# Designing a minibinder against an NlpC/P60 domain

The target was an NlpC/P60 domain-containing protein from Sphingomonadales.

Target sequence: MSVVAAAALRAVGTRFRLHGRGADGLDCVGLVALALQAGGHRGVVPTGYALRGGDVAMLDRMLVRVVGAAEPGDVLLMAVGPGQFHLGIRTAGGFVHADAGLRRVVERPGMPPWPLIGVWRMET

Starting binder sequence: QKYSADFSFELVLEVMKESGFDIKDVDLDWFSEIMDEYGSKNPEVDAVWDSLSDDEFKSVFERVKDELN

Predicted starting complex, target first:
Amino acid sequence: MSVVAAAALRAVGTRFRLHGRGADGLDCVGLVALALQAGGHRGVVPTGYALRGGDVAMLDRMLVRVVGAAEPGDVLLMAVGPGQFHLGIRTAGGFVHADAGLRRVVERPGMPPWPLIGVWRMET
Amino acid sequence: QKYSADFSFELVLEVMKESGFDIKDVDLDWFSEIMDEYGSKNPEVDAVWDSLSDDEFKSVFERVKDELN
């Protein structure tokens, strides 16, 4: 299992908090940052809601854009509405994301139900 | 439950009115984010929001939608 995917799975059950970056709460950006940091990434973690507003350039600076199928540990960018984007971490069984409506980090089985905009992977 | 259902409803209703969003555009995910944002600035809002079970906050959201429509 990828270290990134394992870290995302360990975060399941963490309370959703807008702008959350730790054990007291995570949003989708915070979850991704936590998982990547466990995998050895040392880049700057964005603050606020920028990625939900569609700032794809930051992903391209931090990670490698993947061509082909998502693999465990990959960062998923999904379109959840007009001008609204969401992040998750691919796992063997599905994907992990911070779910605002459920108010916690969850794993959903299978591929995301939203259009997949792109997939990024931490460079080895 | 730490707060009465009517108190929780009235407080959430005031948050949604102050937010200025048209309730017809707000889904459950966005509602949760609005409540988190206002709670970050107002401890009473945060305390009420945290006290609601998953079923209770969905019920309050539906009640607020009914009131504002």

All structures and binding changes described here were predicted by computation, not observed in experiments.

## Trial 1: Ser8Pro

Changing the binder's Ser8 to proline made predicted binding stronger, and the variant became the parent, the design on which further changes were made. Neither residue at this loop position kept contact with the target. Elsewhere, the binder gained contacts with target Arg15, Phe16 and Arg103, although its Trp49 stopped packing against Arg103. Proline restricts the backbone and may have helped indirectly by stiffening the loop.

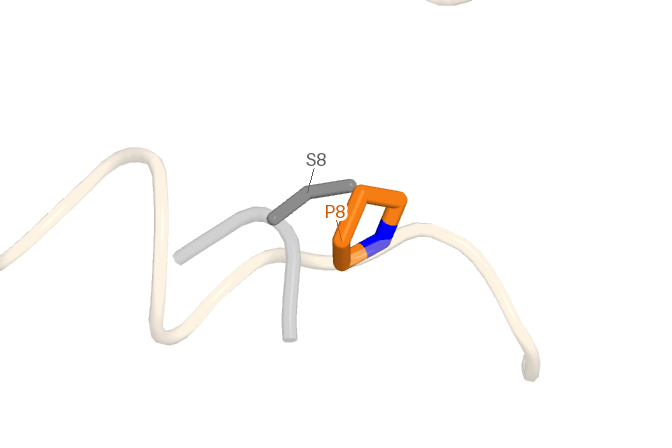
Ser8Pro, with the old side chain gray and the new one orange; target residues, blue in other close-ups, are too distant to appear. Only one of the repeated predictions is pictured each time, with dashes for its possible hydrogen bonds; only those that persist from model to model count as bonds in the text.

## Trial 2: Asp29Gln

Predicted binding was much weaker with Asp29Gln. In the binder's second helix, Asp29 had hydrogen-bonded to the backbone of target Gly101 while lying near the like charge of target Asp99. Glutamine removed that charge, yet the variant could not be placed reliably on the target. The aspartate's hydrogen bond may have outweighed any repulsion.

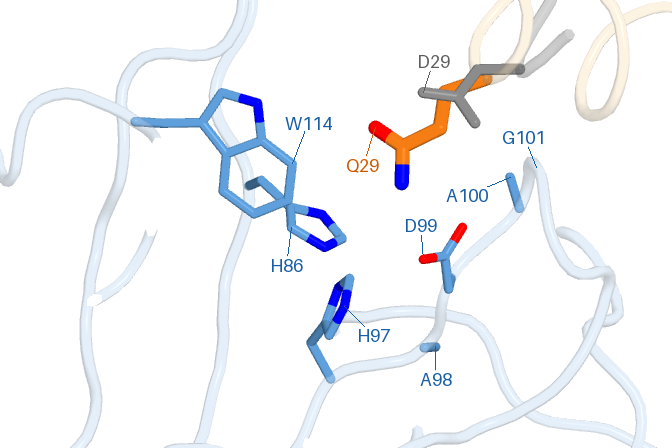
Asp29Gln with target residues including Asp99, Ala100 and Gly101.

## Trial 3: Asp36Met

Asp36Met, also in helix 2, weakened predicted binding. The aspartate had formed salt bridges with target Arg15 and Arg17 and a hydrogen bond to the backbone of target Leu18. Methionine rested against target Phe16 and Arg103, but this packing apparently could not replace the polar interactions.

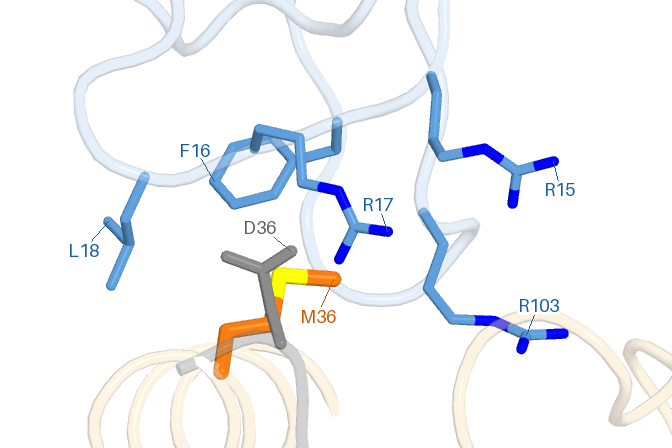
Asp36Met beside target Arg15, Phe16, Arg17, Leu18 and Arg103.

## Trial 4: Asp54Trp

With Asp54Trp in helix 4, predicted binding became far weaker. The parent's aspartate paired with target Arg103 and Arg104, whereas the variant gave no dependable model of the complex. A bulky, neutral ring was probably a poor substitute for a carboxylate beside these positive charges.

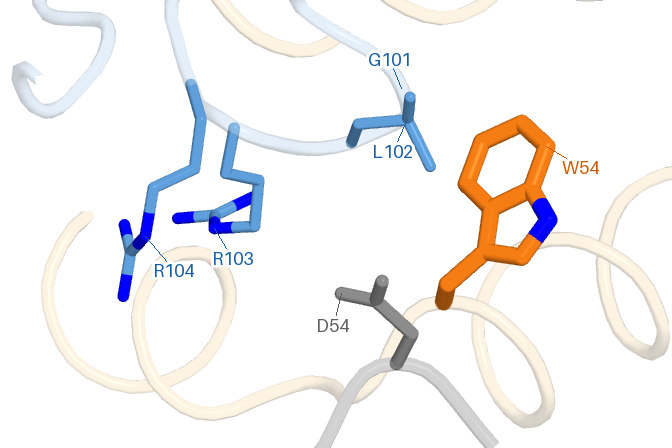
Asp54Trp near target Gly101, Leu102, Arg103 and Arg104.

## Trial 5: Leu52Phe

Leu52Phe greatly weakened predicted binding. In the loop before helix 4, Leu52 had hydrogen-bonded to target Arg103 through its backbone. Phenylalanine has the same backbone groups, so that contact alone did not explain why the variant lacked a well-defined binding position. The larger ring may have distorted the loop.

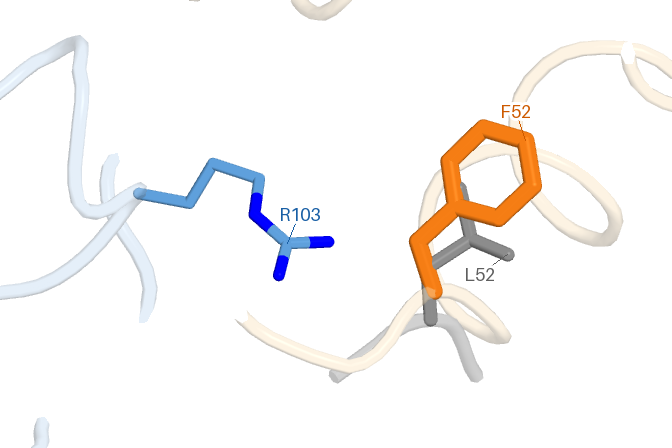
Leu52Phe overlaid on the parent's pose, with target Arg103.

## Trial 6: Trp30Gln

Predicted binding was stronger after Trp30Gln, and the change was carried forward. Neither side chain at this helix 2 position engaged the target steadily, and the only contact difference was that binder Asp36 stopped packing against target Phe16. The contacts did not account for the gain.

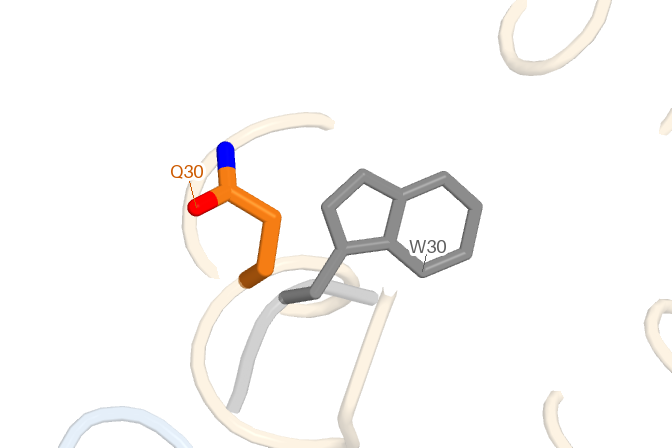
Trp30Gln, with no target residue near enough to be shown.

## Trial 7: Phe57Leu

Phe57Leu, in helix 4, gave much weaker predicted binding. The phenylalanine had lain against target Arg103, and with leucine the arrangement of the complex became uncertain. An aromatic ring offers arginine a broad, electron-rich face, which leucine's hydrophobicity presumably could not replace.

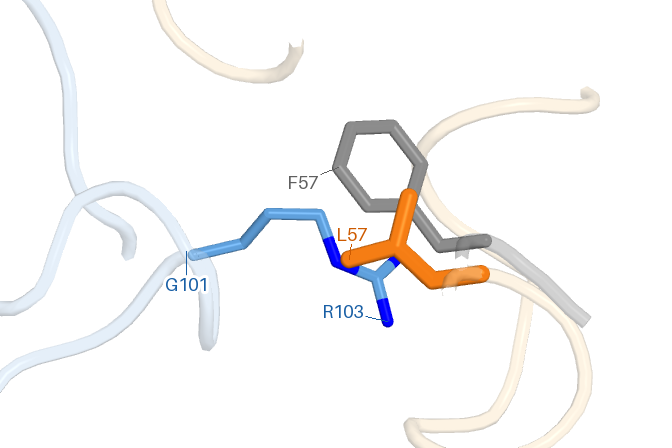
Phe57Leu with target Gly101 and Arg103.

## Trial 8: Asp54Glu

The change Asp54Glu left predicted binding far weaker. Glutamate retained the charge that had paired with target Arg103 and Arg104, but no reliable complex emerged. Because it is only one methylene longer, the result suggested that the placement of the carboxylate mattered as well as its charge.

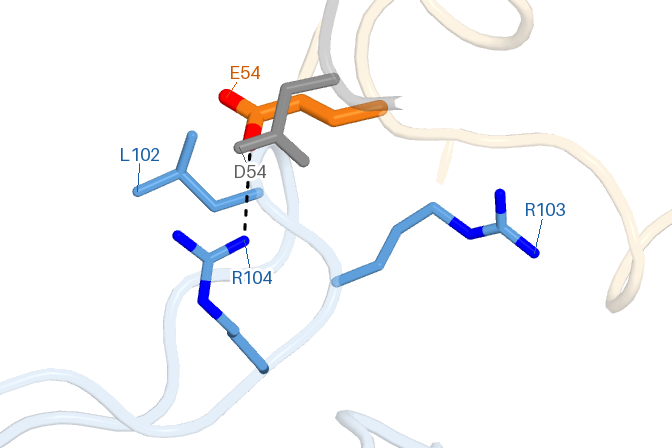
Asp54Glu beside target Leu102, Arg103 and Arg104.

## Trial 9: Phe57Gln

Much weaker predicted binding followed Phe57Gln. A flexible amide replaced the ring that had supported target Arg103, and the variant's contacts could not be assigned with confidence. As with leucine, loss of the aromatic surface was a plausible cause.

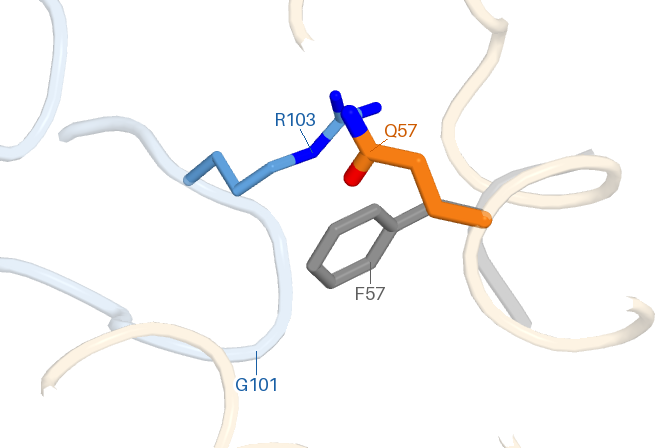
Phe57Gln superimposed on the parent's pose, with target Gly101 and Arg103.

## Trial 10: Asp54Lys

Asp54Lys sharply weakened predicted binding. It put a positive charge where aspartate had bridged to target Arg103 and Arg104, and the binder found no convincing placement. Repulsion may have contributed, but the tryptophan and glutamate results pointed to a more specific need for aspartate.

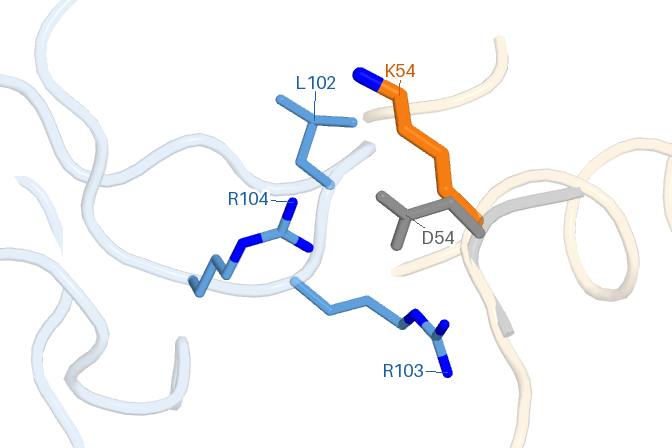
Asp54Lys laid onto the parent's pose, near target Leu102, Arg103 and Arg104.

## Trial 11: Ser32Gly

Ser32Gly strengthened predicted binding and was retained in the new parent. In helix 2, serine had packed against target Ala100 and hydrogen-bonded to its backbone, whereas glycine hardly reached it. Farther along, however, binder Asp36 regained its packing with target Phe16, and binder Glu37 came to rest on target Leu18. Removing the side chain may have let the helix settle more favorably, even at the cost of a hydrogen bond.

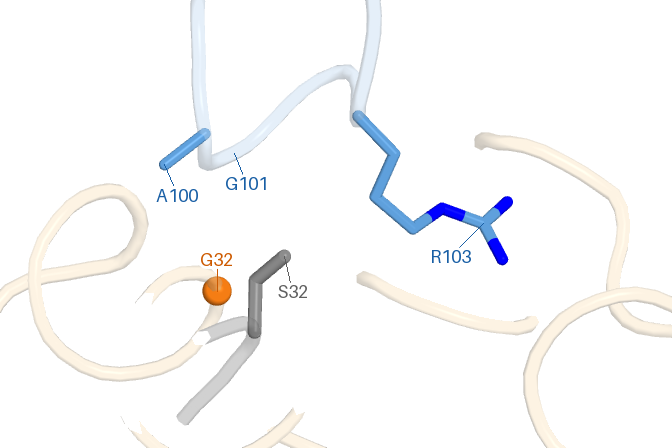
Ser32Gly with target Ala100, Gly101 and Arg103.

## Trial 12: Asp27Ser

Predicted binding was essentially unchanged by Asp27Ser, so the parent kept its aspartate. Neither residue at this loop position made lasting contact with the target. Binder Glu33 gained packing against target Ala100, without evident benefit.

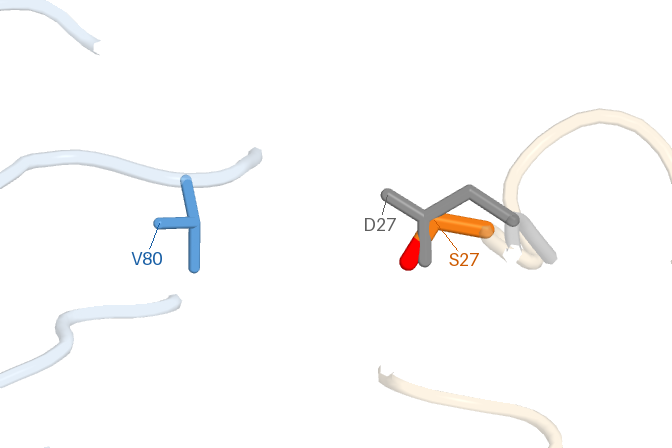
Asp27Ser with target Val80.

## Trial 13: Leu28Glu

Leu28Glu made predicted binding much weaker. This helix 2 leucine had packed against target Gly101, which glutamate only grazed, and binder Glu37 also lost its contact with target Leu18. Glycine leaves the target's backbone exposed, and a nonpolar side chain probably covered it better than a charged one that favors water.

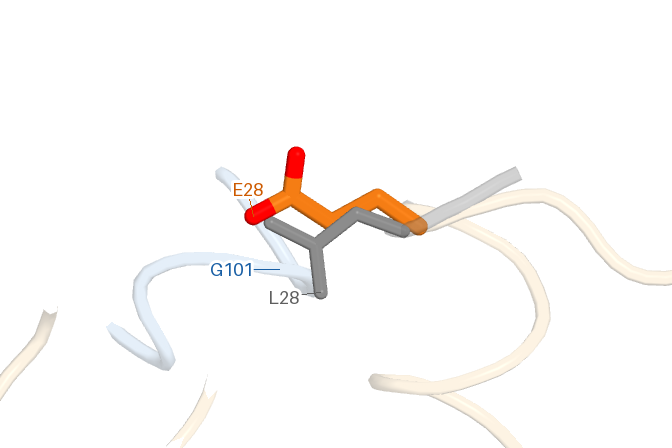
Leu28Glu beside target Gly101.

## Trial 14: Asp36Ser

Predicted binding was far weaker with Asp36Ser. Serine preserved the packing against target Phe16 and the hydrogen bond to the target's Leu18 backbone, but lost the salt bridge and packing with target Arg17. Binder Ser40 also lost contact with that arginine. New packing of binder Trp49 against target Arg15 and Arg103 did not compensate, suggesting that position 36 needed its negative charge.

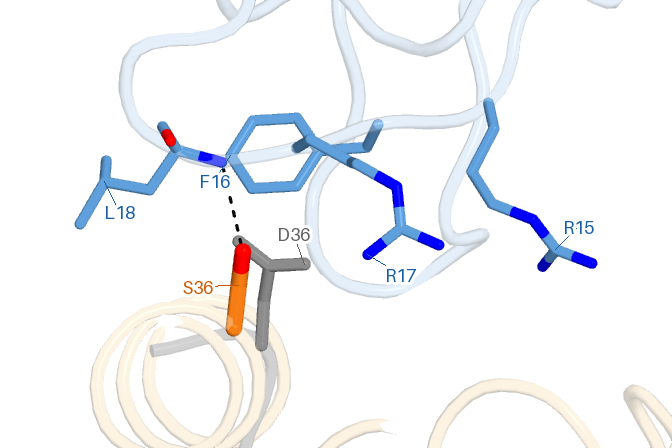
Asp36Ser with target Arg15, Phe16, Arg17 and Leu18.

## Trial 15: Asp36Met

Repeated on the parent that now carried Gln30 and Gly32, Asp36Met gave much weaker predicted binding. It removed the carboxylate that engaged target Arg17 and the Leu18 backbone, and this time no trustworthy complex was obtained. Like serine, methionine could not supply a salt bridge, a likely common cause.

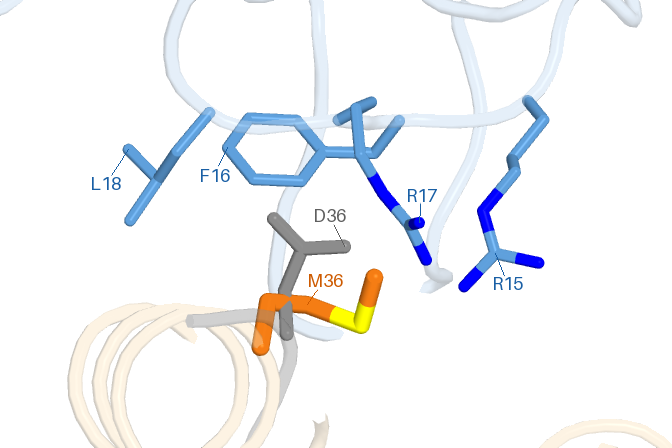
Asp36Met overlaid on the parent's pose, with target Arg15 through Leu18.

## Trial 16: Asp29Gln

On the current parent, Asp29Gln weakened predicted binding, though less severely than in trial 2. Glutamine packed against target Asp99 and Ala100 and hydrogen-bonded to the backbone of Ala100 instead of Gly101. Binder Glu33 and Asp54 also gained packing, against target Ala100 and Leu102 respectively. The original bond to Gly101 may have been worth more than these additions.

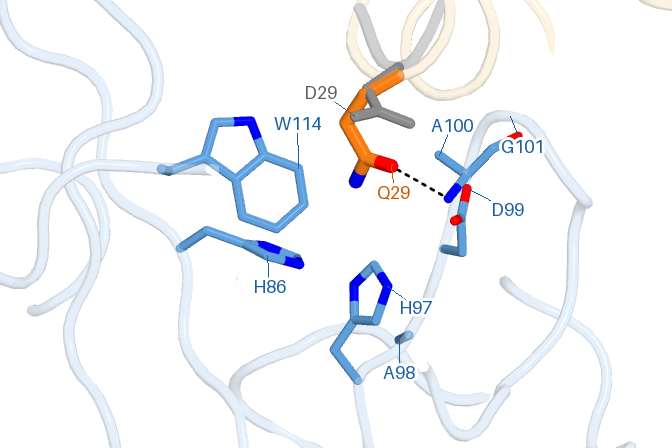
Asp29Gln near target residues including Asp99, Ala100, Gly101 and Trp114.

## Trial 17: Phe57Asp

Phe57Asp led to far weaker predicted binding. Aspartate could in principle pair with target Arg103, against which the ring had packed, but the variant had no clear binding mode. With leucine, glutamine and aspartate all faring poorly, the ring seemed important, whether for contacting the arginine or supporting the binder's fold.

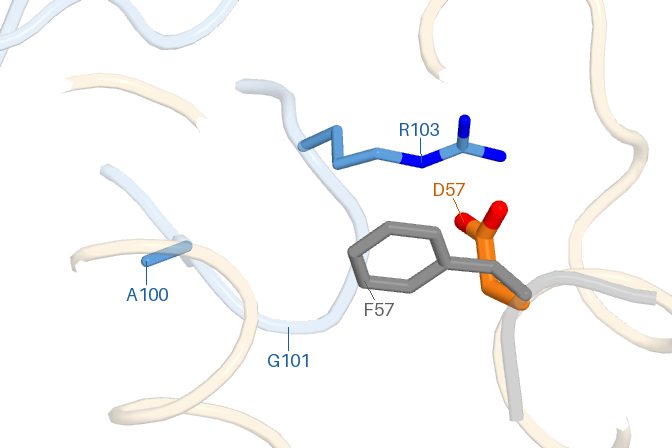
Phe57Asp superimposed on the parent's pose, with target Ala100, Gly101 and Arg103.

## Trial 18: Ser40Glu

Predicted binding became weaker with Ser40Glu, and the change was dropped. The helix 2 serine had sat against target Arg17. Glutamate formed no salt bridge with it and only brushed target Leu18, perhaps because the longer side chain did not fit the same space.

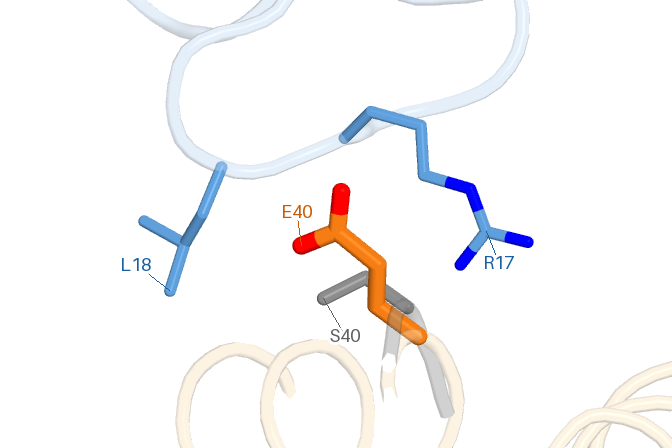
Ser40Glu beside target Arg17 and Leu18.

## The final design and what the target favors

The best design came from trial 11 and combined Ser8Pro, Trp30Gln and Ser32Gly. Its predicted binding was much stronger than that of the starting binder, and its interface was modelled with confidence.

Final binder sequence: QKYSADFPFELVLEVMKESGFDIKDVDLDQFGEIMDEYGSKNPEVDAVWDSLSDDEFKSVFERVKDELN

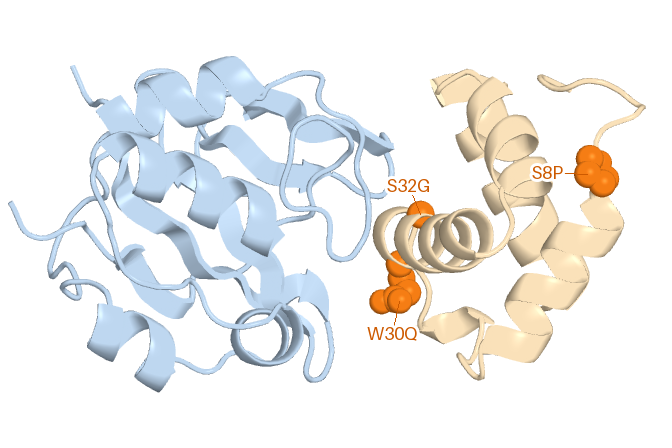
The final complex, with the target pale blue, the binder pale orange and the side chains that differ from the start as orange spheres.

The predictions favored a binder that met the target's arginines with precisely placed acids: Asp36 for target Arg17, and Asp54 for target Arg103 and Arg104. Binder Asp46 and Asp50 added salt bridges at target Arg15, although neither was varied. Target Arg103 was also held by the aromatic ring of binder Phe57 and by the backbone of binder Trp49, Leu52 and Ser53.

Along the binder's second helix, the predictions favored nonpolar Leu28 and hydrogen-bonding Asp29 against target Gly101, glycine at position 32 and a small serine at position 40, while Glu33 and Glu37 packed against target Leu18. Away from the interface, they preferred Pro8 and Gln30. The changes to avoid were neutralizing Asp29 or Asp36, lengthening or otherwise replacing Asp54, removing the ring at position 57, adding one at position 52, and introducing glutamate at position 28 or 40.